# Reshaping a nanobody's interface with YbeY

The starting design is a nanobody modelled against endoribonuclease YbeY from Alphaproteobacteria. All structures and outcomes here come from computational prediction of the interface, not from measurement.

Target sequence: MSVEIDVIIDSNLWQALPQADAIVRRAIAAAAIHSGSSKGTPEVAIMLTDDADIRILNRQWRKIDKATNVLSFPATPMPGAPAESLGDIAIAFETLQREASDEGKPFENHLSHLAVHGFLHLVGYDHENDEDAEEMESLERKVLADLDIPDPYFP

Starting nanobody: EVQLVESGGGLVQPGGSLRLSCAASGFKSNPPWMSWVRQAPGKGLEWVATINQDSSDIDYVDSVKGRFTISRDNAKKSLYLQMNSLRAEDTAVYYCAAEKASHGRLGDAVFYRGQGTLVTVSS

Computed backbone of the complex, before any changes:
Amino acid sequence: MSVEIDVIIDSNLWQALPQADAIVRRAIAAAAIHSGSSKGTPEVAIMLTDDADIRILNRQWRKIDKATNVLSFPATPMPGAPAESLGDIAIAFETLQREASDEGKPFENHLSHLAVHGFLHLVGYDHENDEDAEEMESLERKVLADLDIPDPYFP
Amino acid sequence: EVQLVESGGGLVQPGGSLRLSCAASGFKSNPPWMSWVRQAPGKGLEWVATINQDSSDIDYVDSVKGRFTISRDNAKKSLYLQMNSLRAEDTAVYYCAAEKASHGRLGDAVFYRGQGTLVTVSS
């Protein structure tokens, strides 16, 4: 599908990676190619933020007072109406950095993975059980392979 | 397929009341958390209220405490917001949001939201 991508840099920490905007746009565009069709060109917003901001969101929405890597907010259209927005994705810089370091992954590859993962949630993929999780993770591997990124789930 | 359909918005005078409803479908289990969020003209999203699965844990943003009441009916798969003593600053699009349970490896969270219902508080 075709999507309009709005990248919002909401933390000064992302100055350490000036190409972050281009990285997430490329990742989401690749994921959109593997996704179904949609009417028109729906919008996706991706907020590149930090642990402090995502912790506030996590506490408010889940009553869990800690940071996380990515929060996804899929928009659901009214029955019979075209979607104008697929929803929003928020990614935390420090959690991303720690995970990439702990797993020995390049920061940029992990960023691409989280952007793809968040986008697949916006188009209806989930991990509510093991079967759904495997379906989604299999698609993530295919998308990341097109970006020359190794399988993120292989030990 | 997850759907969240809000209703009950409209034009109301200051001091008035509205009751918002949200019909949820496509969840395999009752959402662990459901919330109301709002977006005033020219502003970002503001979290308003949240309620857990059995309604034992409820919280509100300070500006609506004592005026708004969140509730849910799991048998009807519905979320409600009773809004009393409405003020001009309550004017916003109100979105229903619900958490989908997670079994994935990343430990992320997913909150589905509807398309919203407009509440206008004006003389």
């Amino acid at each position: 599908m075709s999507v309009e991508i709005d990248v919002i840099i909401d933390s000064n920490l992302w100055q350490a990676l000036p190409q972050a905007d281009a990285i997430v746009r490329r990742a989401i565009a690749a994921a959109a190619i593997h996704s179904g069709s949609s009417k028109g060109t729906p919008e996706v917003a991706i907020m590149l933020t930090d642990d402090a901001d995502i912790r506030i969101l996590n506490r408010q929405w889940r009553k869990i007072d800690k940071a996380t890597n990515v929060l996804s907010f899929p928009a659901t259209p009214m029955p019979g109406a075209p979607a104008e927005s697929l929803g929003d994705i928020a990614i935390a810089f420090e959690t991303l950095q720690r995970e990439a370091s702990d797993e020995g992954k390049p920061f940029e590859n992990h960023l691409s993975h989280l952007a793809v993962h968040g986008f697949l949630h916006l188009v209806g993929y989930d991990h509510e059980n093991d079967e759904d999780a495997e379906e989604m993770e299999s698609l993530e591997r295919k998308v990341l392979a097109d970006l020359d990124i190794p399988d993120p789930y292989f030990p | 397929e997850v759907q969240l359909v809000e209703s009950g918005g409209g034009l109301v005078q200051p001091g008035g009341s509205l009751r918002l409803s949200c019909a949820a479908s496509g969840f395999k289990s009752n959402p662990p958390w459901m919330s109301w969020v709002r977006q005033a003209p020219g502003k970002g999203l503001e979290w308003v209220a949240t309620i857990n699965q059995d309604s034992s844990d409820i919280d509100y943003v300070d500006s609506v405490k004592g005026r708004f009441t969140i509730s849910r009916d799991n048998a009807k798969k519905s979320l409600y917001l009773q809004m009393n003593s409405l003020r001009a600053e309550d004017t916003a699009v109100y979105y229903c949001a619900a958490e989908k349970a997670s079994h994935g490896r990343l430990g992320d969270a997913v909150f589905y939201r509807g398309q919203g219902t407009l509440v206008t508080v004006s003389s």

Numbering runs sequentially along each chain, without an antibody scheme.

The nanobody's CDR3 loop makes most of the contact. Its Ala109 and Phe111 pair backbones with target Ser72, its Asp108 hydrogen-bonds to target His117, His121 and His127, and its Leu106 rests on a helix. Binder Lys28, Glu99 and Lys100 add salt bridges. This design is the first reference, and any design predicted to beat the reference takes its place.

## Glu99 to Tyr

Q: With Glu99 to Tyr, how does the design compare with the reference?

A: It is predicted to bind comparably. This CDR3 position trades a salt bridge with target Arg62 for packing against it, while binder Trp33 loses its contacts nearby. Aromatic rings can lie favorably against arginine, which may offset the losses. Glu99 stays.

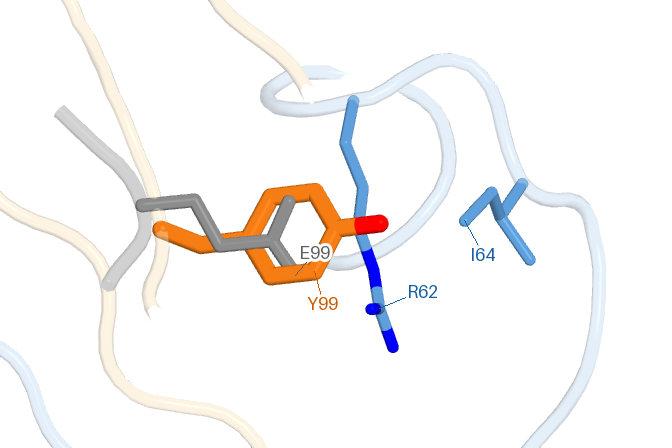
Glu99 to Tyr beside target Arg62 and Ile64, with the old side chain gray, the new one orange and target residues blue. Here and below, any dashes link polar atoms that lie close in one sampled model; the description keeps to bonds found in a majority of the models.

## Lys100 to Arg and Phe111 to Thr

Q: Do Lys100 to Arg and Phe111 to Thr strengthen binding?

A: No, predicted binding stays about the same. Arginine preserves the positive charge and the salt bridges to target Asp126 and Glu128. The smaller threonine no longer reaches target Arg62, but keeps the packing against Trp61 and Phe73 and the backbone bond to Ser72. Neither replacement is kept.

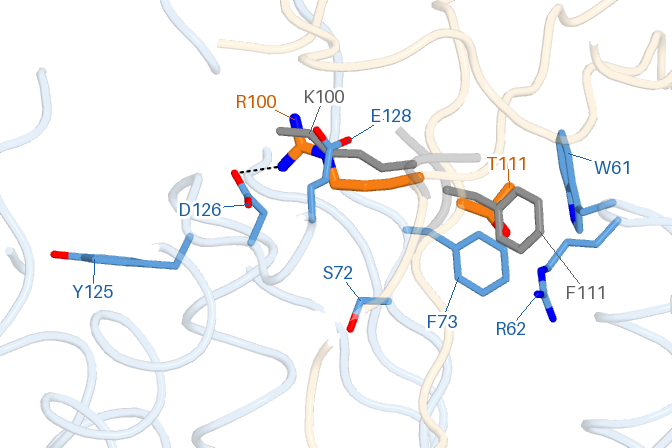
Lys100 to Arg and Phe111 to Thr, with target Trp61, Arg62, Phe73, Asp126 and Glu128.

## Trp33 to Glu and Leu106 to Phe

Q: Are Trp33 to Glu and Leu106 to Phe bad news for binding?

A: No, predicted binding rises. In CDR1, Trp33 lies against target Arg62 and Lys63 and bonds to the Arg62 backbone, whereas glutamate only grazes that area. In CDR3, Phe106 loses a backbone bond to target Asn69 but covers the same helical patch as leucine: His113, Leu114 and His117.

The ring may fill that patch better, or an acid may suit the positive surroundings of position 33; this design cannot separate the two. Both replacements enter the reference.

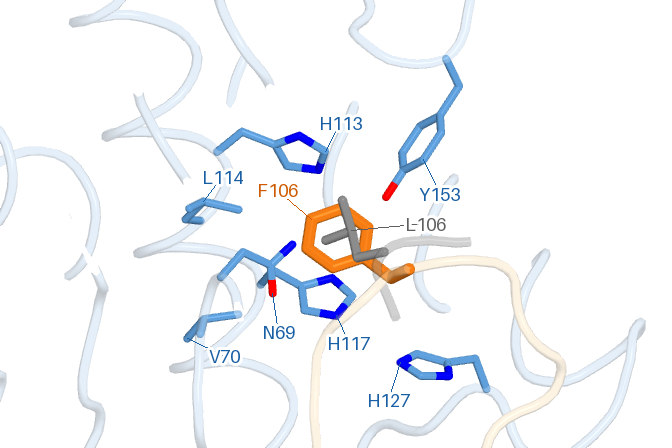
Leu106 to Phe beside target Asn69, His113, Leu114 and His117.

## Phe111 to Ile

Q: How is binding affected by Phe111 to Ile?

A: Positively, according to the prediction. Isoleucine retains the backbone bond to target Ser72 and the packing against Trp61, Arg62 and Phe73, and in this model also reaches Leu71. A hydrophobic side chain that branches close to the backbone favors strand geometry, which plausibly suits this pairing. Ile111 is carried forward.

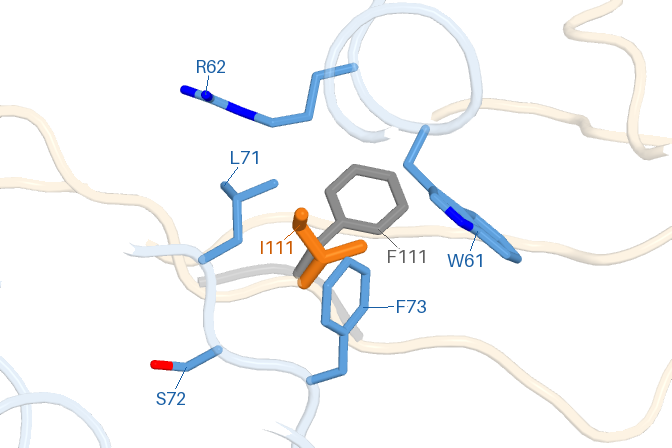
Phe111 to Ile among target Trp61, Arg62, Leu71, Ser72 and Phe73.

## Phe106 to Leu and Gly107 to Asn

Q: After Phe106 to Leu and Gly107 to Asn, how does the design measure up to the reference?

A: Modelled binding is comparable. Leucine still covers target His113, Leu114 and His117, though it misses Tyr153, which the ring reaches in the reference. Asparagine keeps glycine's backbone bond to target Thr68. The ring therefore looks dispensable, at least alongside Asn107. The reference is unchanged.

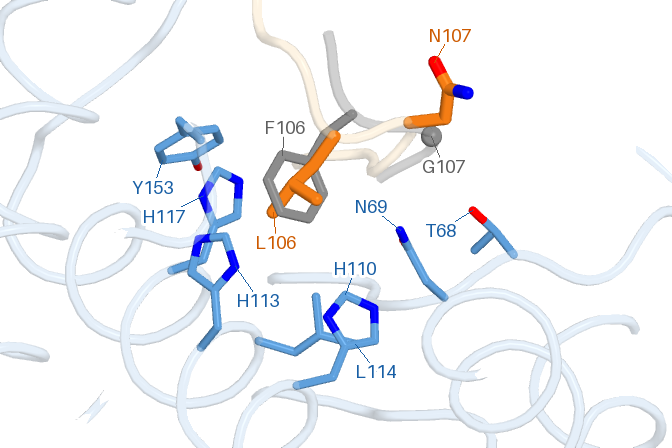
Phe106 to Leu and Gly107 to Asn, with target Thr68, His113, Leu114, His117 and Tyr153.

## Ser102 to Glu

Q: Does Ser102 to Glu tighten binding?

A: No, computed binding holds about level. This CDR3 serine hydrogen-bonds to target His127, while the longer glutamate hardly meets it. That bond seems to contribute little on balance. Ser102 stays.

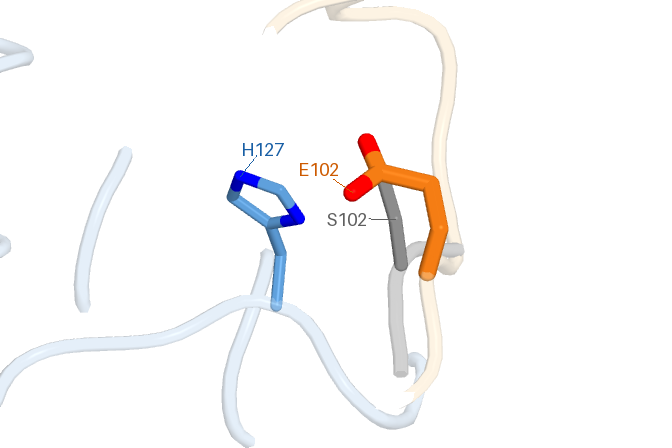
Ser102 to Glu next to target His127.

## Arg105 to Lys

Q: Does Arg105 to Lys spell trouble?

A: No, it is predicted to be neutral. Arginine in CDR3 leans on target Tyr153, and lysine keeps the charge without finding a lasting partner. The tyrosine contact appears to be a minor one. Arg105 is retained.

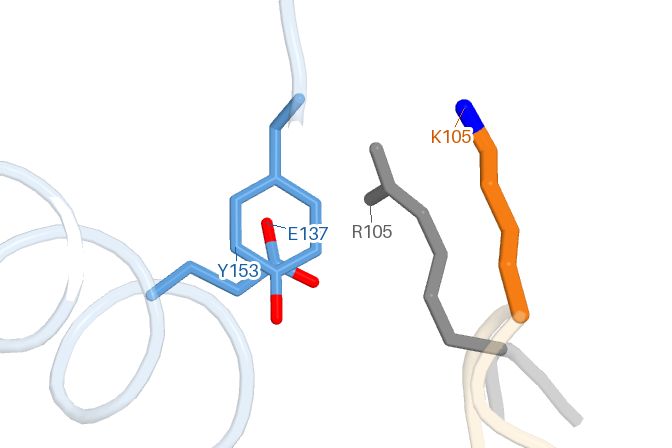
Arg105 to Lys near target Glu137 and Tyr153.

## Lys100 to Leu

Q: What does Lys100 to Leu do to binding?

A: It improves predicted binding. Lysine lies against target Asp126 and Glu128 and forms a salt bridge with Asp126. Leucine keeps only the Glu128 packing, while binder Lys28 settles against Asp126.

The contacts alone don't explain the gain. One possibility is that partly burying a charge here costs more than the salt bridge repays, which would also fit arginine's showing no advantage. Leu100 joins the reference.

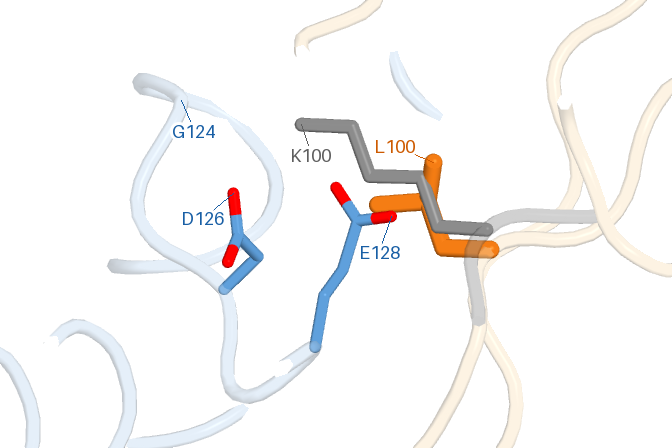
Lys100 to Leu beside target Gly124, Asp126 and Glu128.

## Gly107 to Ser and Ile111 to Gln

Q: Following Gly107 to Ser and Ile111 to Gln, how does binding compare with the reference?

A: It is predicted to be far worse. Serine loses the backbone bond to target Thr68. Glutamine keeps the pairing with target Ser72 and even adds a hydrogen bond to the Trp61 backbone, but it puts a polar amide against a largely aromatic surface. That mismatch, a disturbed loop at 107, or both could be responsible. Neither replacement is kept.

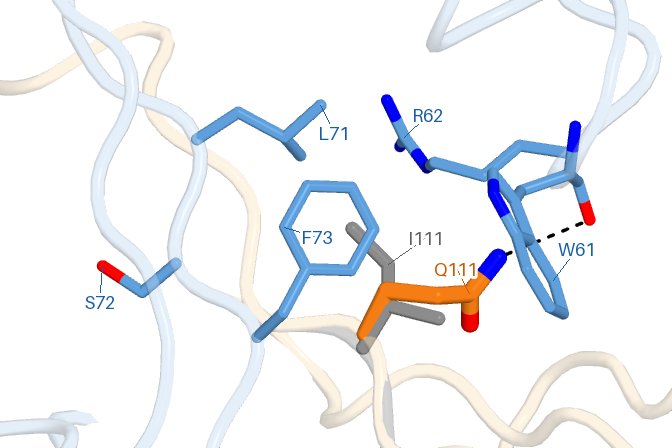
Ile111 to Gln among target Trp61, Arg62, Ser72 and Phe73.

## Ile111 to Pro

Q: Does Ile111 to Pro strengthen binding?

A: No, predicted binding gets much weaker. Isoleucine sits against target Arg62 and Phe73 and pairs with Ser72. The proline design cannot be placed reliably, so its contacts are unknown. Proline lacks a backbone NH and restricts the chain's shape, so it probably disrupts the strand pairing. Ile111 stays.

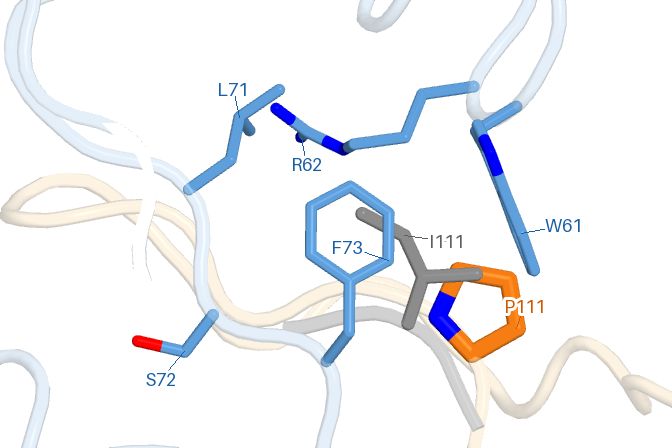
Ile111 to Pro with target Trp61, Arg62, Ser72 and Phe73.

## Lys28 to Tyr

Q: Is Lys28 to Tyr bad news for binding?

A: Yes, modelled binding suffers. This CDR1 lysine forms salt bridges with target Asp126 and Asp132, whereas tyrosine merely brushes Glu128 and Asn129. The acidic patch likely needs a positive partner here, perhaps especially with position 100 now uncharged. Lys28 is retained.

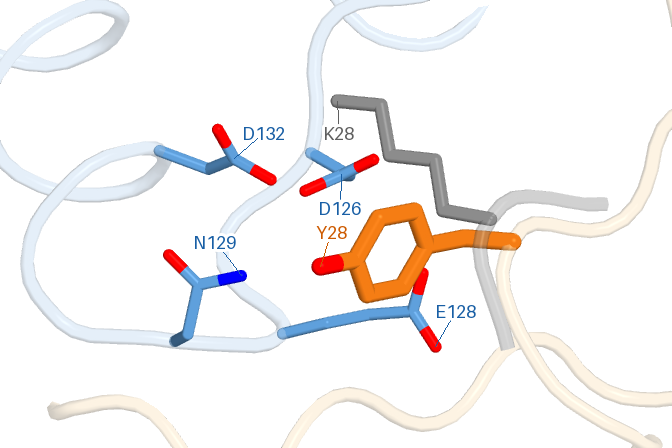
Lys28 to Tyr near target Asp126, Glu128, Asn129 and Asp132.

## Arg105 to Lys, alongside Leu100

Q: With Leu100 in the reference, how is binding affected by Arg105 to Lys?

A: Hardly at all, in the prediction. The contact with target Tyr153 again disappears, and lysine gains nothing stable in return. The reference stands.

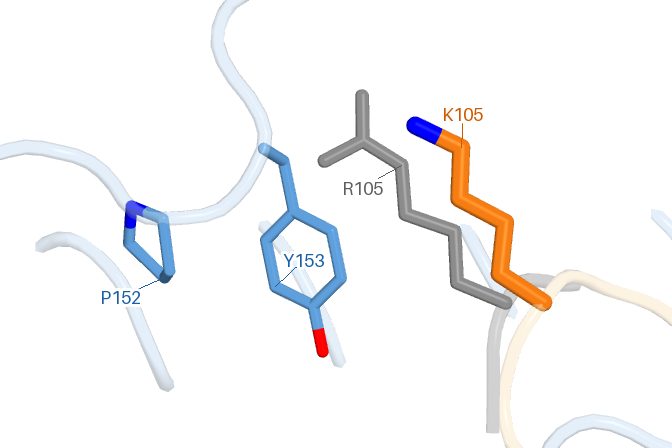
Arg105 to Lys near target Pro152 and Tyr153.

## Arg105 to Met

Q: How does the design with Arg105 to Met compare with the reference?

A: It is expected to bind similarly. Methionine gives up both the positive charge and the contact with target Tyr153, and finds no consistent partner. Together with the lysine designs, this suggests that neither feature matters much. Arg105 stays.

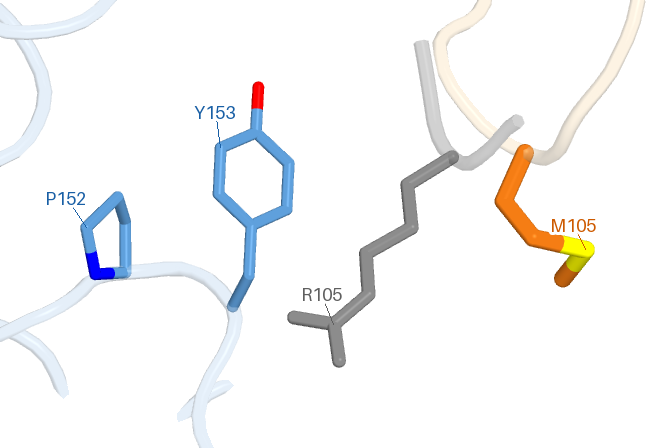
Arg105 to Met near target Pro152 and Tyr153.

## Ile111 to Val and Tyr112 to Lys

Q: Do Ile111 to Val and Tyr112 to Lys improve binding?

A: No, computed binding falls sharply. Valine preserves the contacts with target Arg62, Ser72 and Phe73 and also meets Trp61. Lysine, however, only skims target Pro74 and Thr76, where the tyrosine ring rests in the reference. Binder Lys28, Leu100 and Arg113 lose some packing too.

Losing the ring against proline is a plausible cause, but neither replacement is tested alone. Both are dropped.

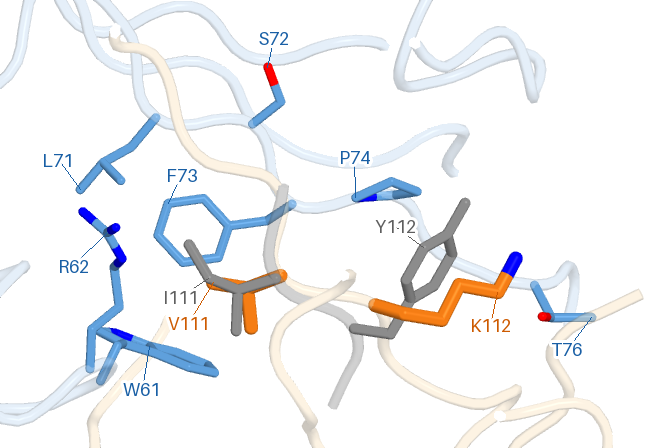
Ile111 to Val and Tyr112 to Lys, with target Trp61, Ser72, Phe73, Pro74 and Thr76.

## His103 to Glu

Q: Does His103 to Glu hurt binding?

A: No, the predicted effect is neutral. Glutamate keeps this CDR3 position's backbone pairing with target His127 and its packing against Glu128 and Asn129. It loses a hydrogen bond to the Glu128 backbone and brings a like charge near target Asp130, apparently at little cost. The retained contacts may matter more. His103 stays.

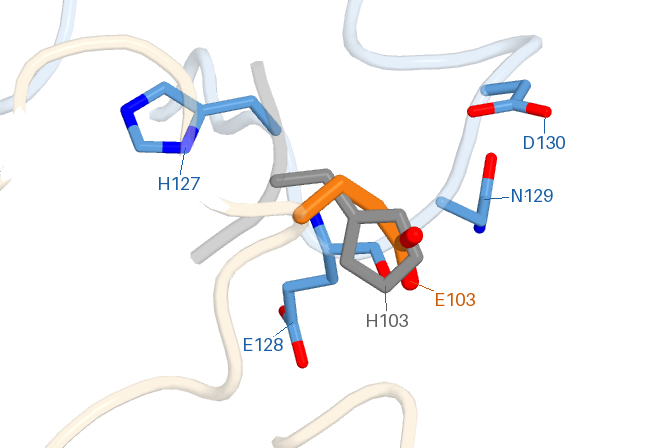
His103 to Glu beside target His127, Glu128, Asn129 and Asp130.

## Leu100 to Lys and Ala109 to Gln

Q: How is binding affected by Leu100 to Lys and Ala109 to Gln?

A: Very negatively, by prediction. Lysine restores its salt bridge to target Asp126 but undoes an earlier improvement, so it probably explains part of the drop. Glutamine keeps alanine's contacts with target Arg62 and Ser72 and reaches Leu71, yet loses the backbone bond to Val70. Its bulk may push the paired strands apart. Neither replacement is kept.

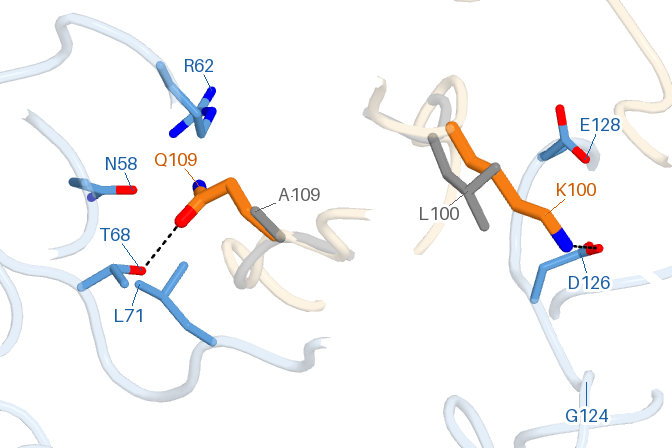
Leu100 to Lys and Ala109 to Gln, with target Arg62, Leu71, Asp126 and Glu128.

## What YbeY wants from a binder

The best design of the series carries Trp33 to Glu, Lys100 to Leu, Leu106 to Phe and Phe111 to Ile. It is predicted to bind far better than the start, and its interface is modelled with confidence.

Final nanobody: EVQLVESGGGLVQPGGSLRLSCAASGFKSNPPEMSWVRQAPGKGLEWVATINQDSSDIDYVDSVKGRFTISRDNAKKSLYLQMNSLRAEDTAVYYCAAELASHGRFGDAVIYRGQGTLVTVSS

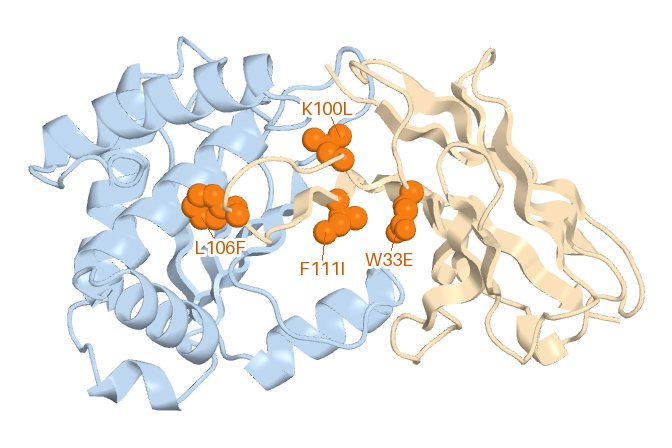
The final complex, with the target pale blue, the binder pale orange and the side chains that differ from the start as orange spheres.

The predictions favor a CDR3 that pairs its backbone with the target strand at Val70 and Ser72. In the binder, that points to a small residue at 109, hydrophobic isoleucine at 111 and an aromatic ring at 112, though the evidence for 109 and 112 comes from paired replacements. Nearby, Phe or Leu at 106 covers the target helix, and binder Asp108, never varied, bonds to the target's histidine cluster.

Along the target's acidic stretch, the predictions favor a positive charge at binder position 28 and uncharged leucine at 100. Positions 99, 102, 103 and 105 tolerate the replacements tried, and 33 need not be tryptophan.

They argue against proline at 111 and against trading away the charge at 28. Gln109, Lys112 and the Ser107 and Gln111 combination also call for caution, since each appears in a design with much weaker predicted binding.